Designing a minibinder against a bacterial GIY-YIG domain protein

A cysteine lies midway along a strand of the target, a bacterial GIY-YIG domain-containing protein, offering a binder both a side chain to pack against and a backbone to hydrogen-bond with. All structures and changes in binding described here come from a model's predictions, not from measurements.

The target sequence: MRYYAYIIHSKLTNKSYTGITIDLDRRIEEHNRLISATSWTKGVTDFEYVFCTQVEDRATARLLEVYLKSGIGRQFKNLL

The starting binder, of 83 residues: MRIVALRVFSVKIDGKEFDANISLSRKGNRLFPTAVVLRGDRIVLLAVYEPVEDSDDLDAYAEKFAKKALREARRKKKELGLQ

The two are predicted to dock like this:
């Protein structure tokens, strides 16, 4: 099953969020419409994808998510 | 900015399987390429490349950047002493 690891960013609030999903369109709608229970993204309506990659399974997507959330992944995120 | 291509290129290098995962995003009249090179469950390379002019042949661009990313991953593997 196809999975995506992604980063979204809001220019209005300068907030970013990293996650994984099987449905990119639905996930960003959830973040922007306050449907998500994620407190970090609550109230933000202008998230856009600044990074996305497709992988073959959930385990690989989780590895990328963990890496991107780490201090090691911070330099990569600064290039976006 | 809109993601317009997600492509995976699987290659075998020295008997080992590598996946080059290429993303192309369109913003204005330019494409913004990123690459993730994986060897199994190991992240070998994450790269952001300079934007290029937009093209109808997204597959050709994806393959170009996959070759570039794999070449860089091979050099990085040697530099770090990785298999």
């Amino acid at each position: 099953m196809r999975y995506y690891a992604y980063i979204i960013h809001s220019k209005l609030t300068n907030k970013s969020y990293t996650g994984i999903t099987i449905d990119l369109d639905r996930r960003i709608e959830e973040h922007n419409r306050l449907i998500s229970a994620t407190s970090w993204t609550k109230g933000v309506t202008d998230f856009e994808y600044v990074f996305c990659t497709q992988v073959e399974d959930r385990a690989t997507a989780r590895l990328l998510e963990v890496y991107l959330k780490s201090g090691i992944g911070r330099q990569f995120k600064n290039l976006l | 900015m809109r993601i317009v291509a997600l492509r995976v290129f699987s290659v075998k290098i020295d008997g080992k399987e590598f996946d080059a995962n290429i993303s192309l995003s369109r913003k204005g009249n330019r494409l913004f390429p990123t690459a993730v090179v994986l060897r199994g469950d190991r992240i070998v390379l994450l790269a952001v490349y300079e934007p290029v002019e937009d093209s109808d042949d997204l597959d050709a661009y994806a393959e170009k950047f996959a070759k570039k990313a794999l070449r860089e991953a091979r050099r990085k593997k040697k530099e770090l002493g990785l298999q």

The binder presents four strands. Its Ile3 and Leu6 rest on that cysteine, target Cys52, whose backbone bonds to binder Ser23. Binder Thr34 and Val36 cover target Phe51, while binder Ile43, Leu46 and Val48 meet the helical surface around target Tyr67 and Phe76. Every edit is made to the binder, on the best design so far, called the current lead.

What happens with isoleucine in place of Val8, a first-strand residue that grazes target Gln54? The modelled interface is essentially unchanged, and the edit is not kept. Isoleucine does pack against Gln54, but one added carbon seems to count for little.

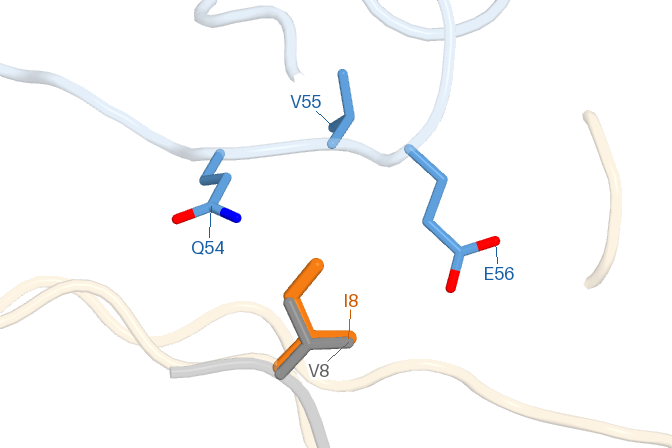
Isoleucine (orange) in place of Val8 (gray), with target Gln54, Val55 and Glu56 in blue. In every panel, a dashed line is a polar contact in that particular model; the discussion ignores those that don't recur across predictions.

What about glycine in place of Asn21, which brushes target Thr53 and Gln54 from the second strand, and tryptophan in place of Leu46, which lies on target Tyr67 and Phe76 from the fourth? The pair is predicted to destabilize the complex. The binder can no longer be placed reliably, so contacts offer no explanation. Glycine may loosen its strand, or tryptophan may fit poorly.

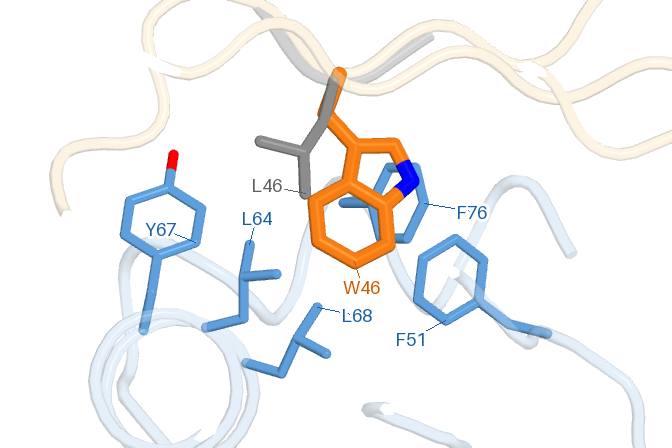
Tryptophan in place of Leu46, overlaid on the earlier design's pose, near target Phe51, Tyr67 and Phe76.

How does the binder fare with valine in place of Thr34, on target Phe51, phenylalanine in place of Leu38, just reaching target Val55, Thr60 and Leu64, and tyrosine in place of Leu46, on target Tyr67 and Phe76? The modelled interface deteriorates, again leaving the binder's position uncertain. The new rings could crowd the surface, though no edit can be singled out.

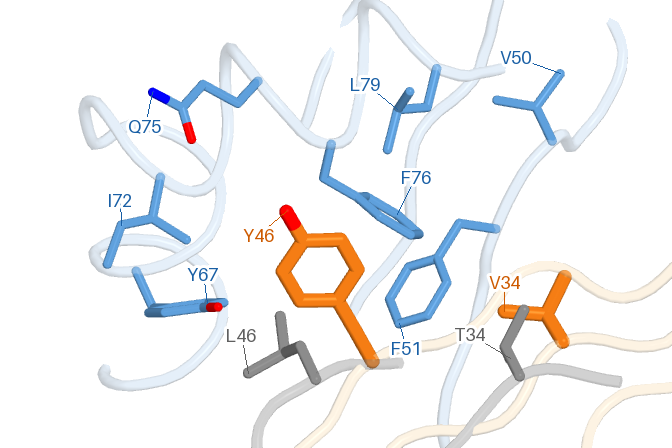
Tyrosine in place of Leu46 and valine in place of Thr34, with target Phe51, Tyr67 and Phe76.

What comes of methionine in place of Ser25, a second-strand residue with no lasting target contact? The modelled interface improves greatly, and this variant becomes the current lead. Methionine reaches target Tyr49 and Val50. Its long, flexible side chain probably covers a nonpolar patch that the short, polar serine leaves open.

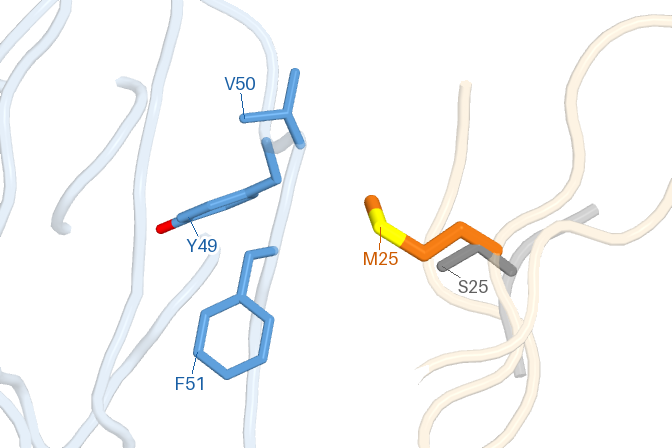
Methionine in place of Ser25, with target Tyr49, Val50 and Phe51.

Binder Ile3 touches target Tyr49 and Cys52, binder Leu6 touches target Tyr4, Cys52 and Gln54, and binder Lys27 sits near the like charge of target Lys11. What follows from leucine in place of Ile3, alanine in place of Leu6 and arginine in place of Lys27? Together they are predicted to stabilize the complex, and all are carried forward. Leucine settles against target Tyr4, Leu24 and Cys52, while alanine retains only Gln54. Arginine, still near Lys11, forms a salt bridge with target Glu48. Either the repacking or the charge pair could explain the gain.

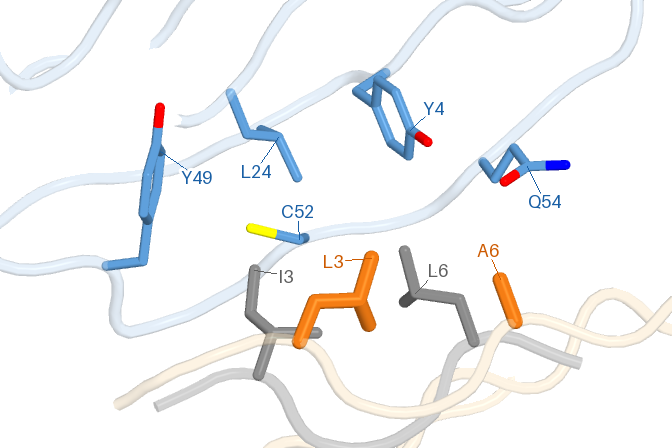
Leucine in place of Ile3 and alanine in place of Leu6, with target Tyr4, Leu24, Cys52 and Gln54.

What of isoleucine in place of Val8, lysine in place of Ser10, asparagine in place of Asp19 and arginine in place of Lys67, where no old residue now holds a steady target contact? The modelled interface improves, giving a new current lead. Isoleucine meets target Val55, lysine makes a salt bridge with target Glu56, and asparagine skims that glutamate. Arginine, in the helix, stays out of contact, and binder Asn21 gains a hydrogen bond to the backbone of target Gln54. Adding a positive charge and removing a negative one plausibly suits Glu56.

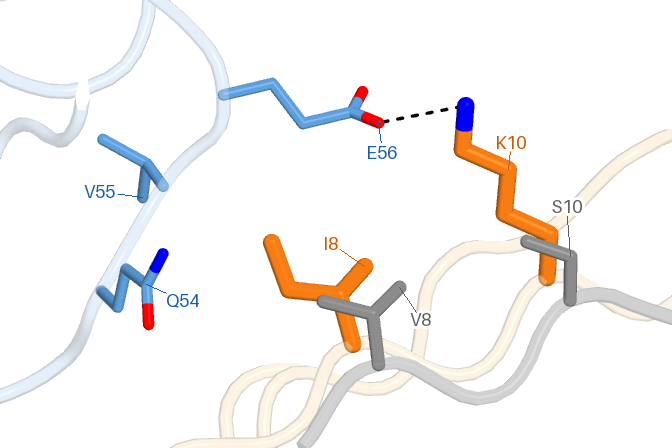
Isoleucine in place of Val8 and lysine in place of Ser10, with target Gln54, Val55 and Glu56.

Binder Ala6 rests on target Gln54, and binder Met25 now spans target Tyr49, Phe51 and Cys52. What do valine in place of Ala6 and phenylalanine in place of Met25 do? They are predicted to destabilize the complex severely. Both positions keep their partners, and binder Leu46 gains target Phe51, but binder Ile8 loses target Val55 and binder Val48 loses target Leu79. The added bulk may shift the whole sheet.

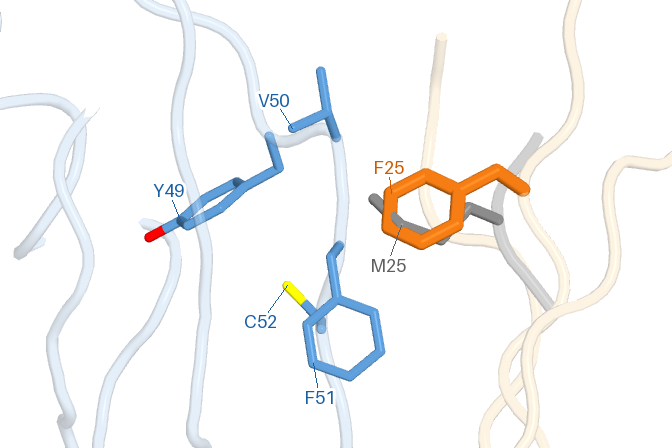
Phenylalanine in place of Met25, with target Tyr49, Phe51 and Cys52.

What is the effect of isoleucine in place of Val11, a first-strand residue without a regular target partner? The modelled interface stays about the same, and the current lead stands. Isoleucine finds no partner either, which likely explains the indifference.

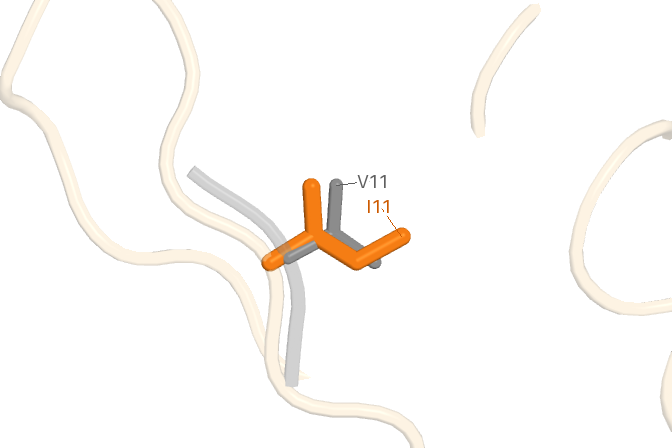
Isoleucine in place of Val11, with no target residue near enough to draw.

Binder Asn21 bonds to the backbone of target Gln54, binder Met25 covers target Tyr49, Phe51 and Cys52, and the binder's loop residue Asp41 grazes target Leu63. What results from leucine in place of Asn21, phenylalanine in place of Met25 and tyrosine in place of Asp41? The modelled interface deteriorates sharply. Leucine's side chain cannot make the hydrogen bond, phenylalanine misses Tyr49, and tyrosine only skims target Thr60 and Leu63. Binder Leu3 also leaves target Tyr4 and Leu24, perhaps displaced by the rigid ring at position 25.

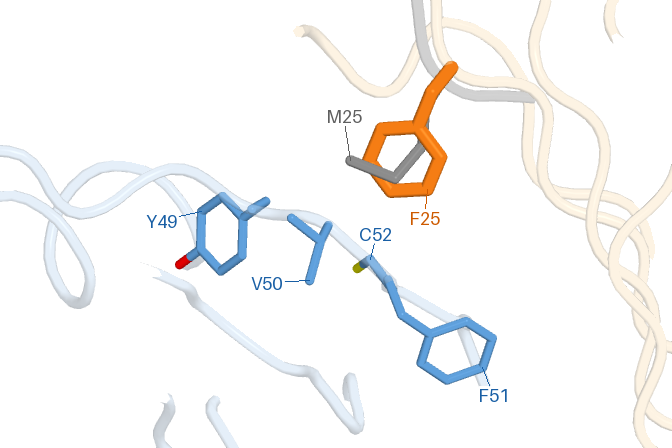
Phenylalanine in place of Met25, beside target Tyr49 through Cys52.

And phenylalanine in place of both Leu3 and Met25, which share target Cys52, with histidine in place of Lys10, the partner of target Glu56? This variant is predicted to destabilize the complex greatly. Position 3 keeps its contacts, position 25 again loses target Tyr49, and the salt bridge becomes a hydrogen bond. Binder Met1, Asn21 and Val48 lose contacts too. Phenylalanine at 25 recurs in these large setbacks, making it the natural suspect, though it is not tested alone.

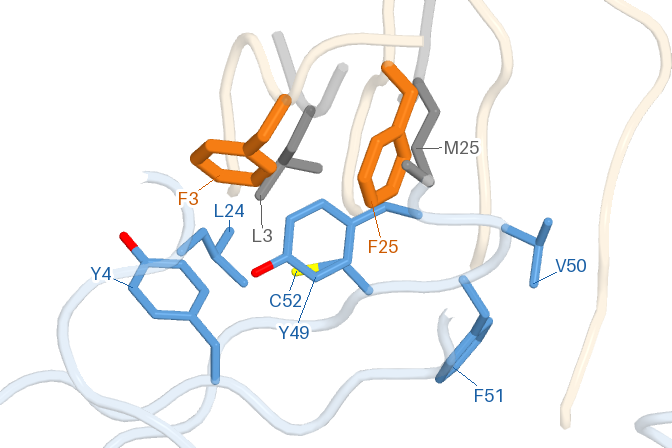
Phenylalanine in place of Met25 and Leu3, with target Tyr4, Leu24, Tyr49 and Cys52.

Binder Met1 lies on target Val50 and bonds through its backbone to target Glu48, while binder Leu3 meets target Tyr4, Leu24 and Cys52. How do histidine in place of Met1 and phenylalanine in place of Leu3 fare? The modelled interface deteriorates. Phenylalanine keeps leucine's partners, but histidine merely brushes target Tyr49, and binder Arg27 loses its salt bridge. Letting go of Glu48 may outweigh the contacts gained elsewhere.

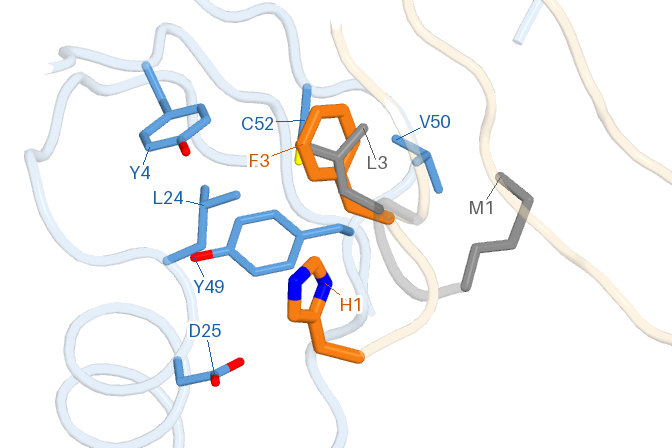
Phenylalanine in place of Leu3 and histidine in place of Met1, with target Tyr4, Leu24, Tyr49 and Val50.

What about lysine in place of Met1, on target Val50, serine in place of Asn21, bonded to target Gln54, and leucine in place of Ile43, on target Leu63, Leu64 and Tyr67? Predicted stability hardly moves, and none is kept. Lysine still covers Val50, and serine preserves the hydrogen bond. Leucine holds only Tyr67 but adds a bond to it through its own backbone. Each replacement seems to do enough of the old job.

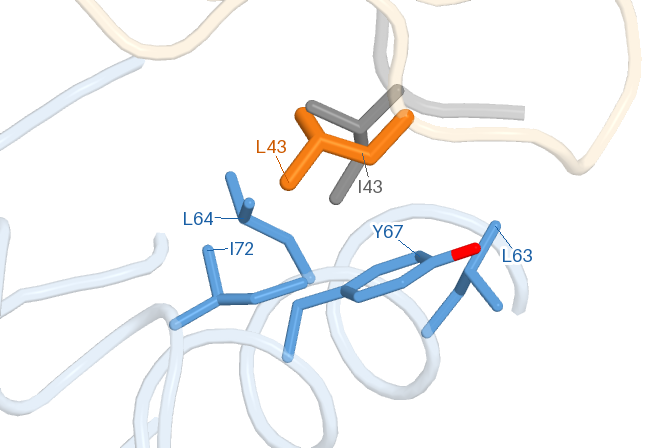
Leucine in place of Ile43, with target Leu63, Leu64 and Tyr67.

What happens with tryptophan in place of Val36, which sits on target Phe51 and Thr53 from the third strand? The modelled interface is about level, so valine stays. Tryptophan hydrogen-bonds to Thr53 and extends to target Val55, Thr60 and Leu64. However, it leaves Phe51, and binder Ala6 and Asn21 lose target Gln54, so gains and losses probably cancel.

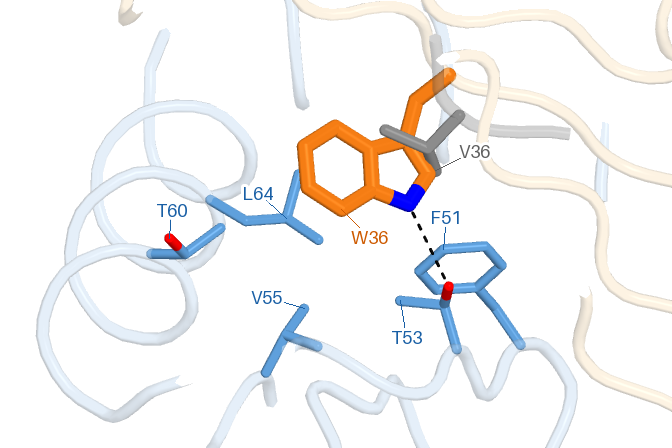
Tryptophan in place of Val36, with target Phe51, Thr53, Val55, Thr60 and Leu64.

How does the complex respond to arginine in place of Ile8, on target Val55, and serine in place of Leu46, on target Tyr67 and Phe76? Its predicted stability is much the same, and the current lead remains. Arginine lies along target Val55 and Glu56, while serine touches both rings and hydrogen-bonds to Tyr67. That bond may make up for the smaller nonpolar surface.

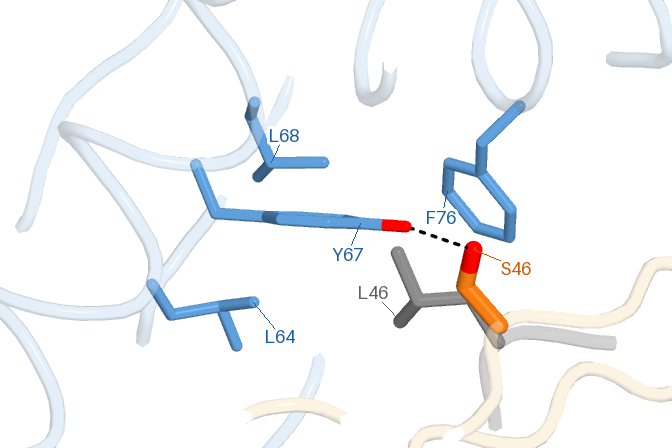
Serine in place of Leu46, with target Tyr67 and Phe76.

What comes of lysine in place of Ala5, which has no steady target contact, and alanine in place of Val48, which rests on target Phe76 and Leu79? The pair is predicted to stabilize the complex and joins the current lead. Lysine finds no partner, and alanine only grazes target Phe76, Leu79 and Leu80, so their own contacts do not explain the gain. The sheet may settle differently, since binder Ile8 gains target Glu56 and binder Val36 gains target Leu64, while binder Ala6 leaves target Gln54.

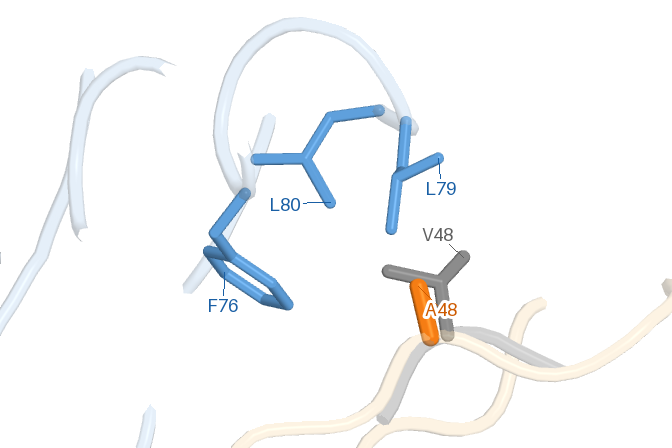
Alanine in place of Val48, with target Phe76, Leu79 and Leu80.

Binder Leu3 sits among target Tyr4, Leu24 and Cys52, and binder Asn19 now hydrogen-bonds to target Glu56. Binder Asp41 skims target Leu63, and binder Leu46 covers target Tyr67 and Phe76. What follows from isoleucine in place of Leu3 and Leu46, phenylalanine in place of Asn19 and tryptophan in place of Asp41? The modelled interface deteriorates drastically, with no dependable placement from which to read contacts. Large rings at polar positions, or the altered branching of the isoleucines, could be responsible.

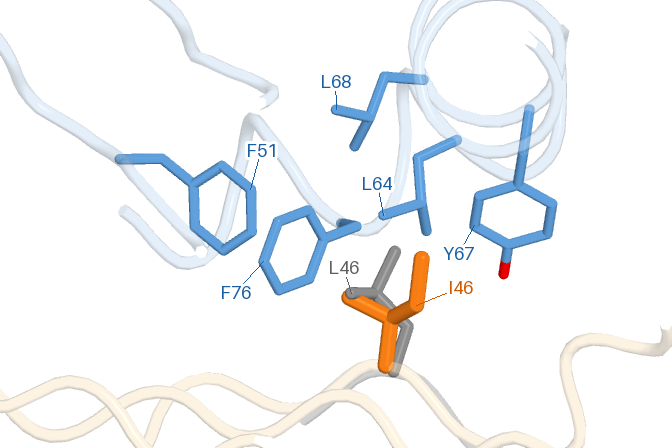
Isoleucine in place of Leu46, with target Phe51, Tyr67 and Phe76.

Binder Met1 and Met25 together contact target Glu48 through Cys52, binder Asn19 bonds to target Glu56, and binder Leu38 brushes target Thr60. What do alanine in place of Met1, serine in place of Asn19, lysine in place of Met25 and phenylalanine in place of Leu38 bring? They are predicted to destabilize the complex. Phenylalanine packs against Thr60, but alanine scarcely reaches the target, serine loses Glu56, and binder Arg27 loses its salt bridge. Lysine touches only target Val50, bonding to its backbone. Lost methionine packing is a plausible cause, as are the lost polar bonds.

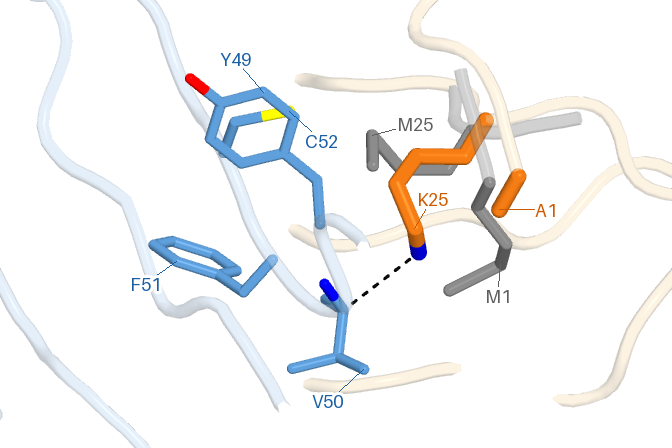
Lysine in place of Met25 and alanine in place of Met1, with target Tyr49 through Cys52.

The best design overall is the variant that adds binder Lys5 and Ala48 to the retained Leu3, Ala6, Ile8, Lys10, Asn19, Met25, Arg27 and Arg67. Its modelled interface is greatly improved over the start and is predicted with confidence.

Its sequence: MRLVKARIFKVKIDGKEFNANISLMRRGNRLFPTAVVLRGDRIVLLAAYEPVEDSDDLDAYAEKFARKALREARRKKKELGLQ

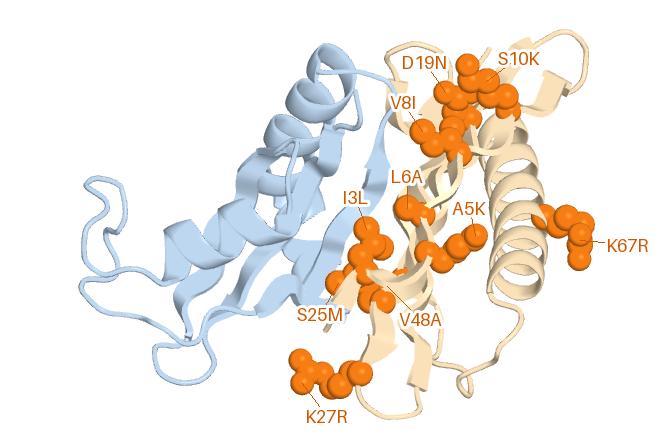
The whole final complex, with the target pale blue, the binder pale orange and side chains that differ from the start as orange spheres.

What, then, does this target want from a binder? The predictions most clearly favor methionine at binder position 25, flexible and nonpolar over target Tyr49, Phe51 and Cys52, with binder Leu3 nearby against target Tyr4 and Leu24. Small polar side chains at binder positions 21 and 23 bond to the target strand's backbone. On the evidence of combined edits, the predictions also favor partners for the glutamates at either end: binder Arg27 and the Met1 backbone for target Glu48, and binder Lys10 and Asn19 for target Glu56. Medium-sized nonpolar residues at binder positions 8, 36, 43 and 46 complete the interface with some latitude, and alanine suffices at 48.

The predictions disfavor variants with phenylalanine or lysine at binder position 25, aromatic rings at 3, 38 or 46, or histidine or alanine at 1, although each of these comes with other edits. They favor extra reach where it covers open target surface without costing the contacts already made.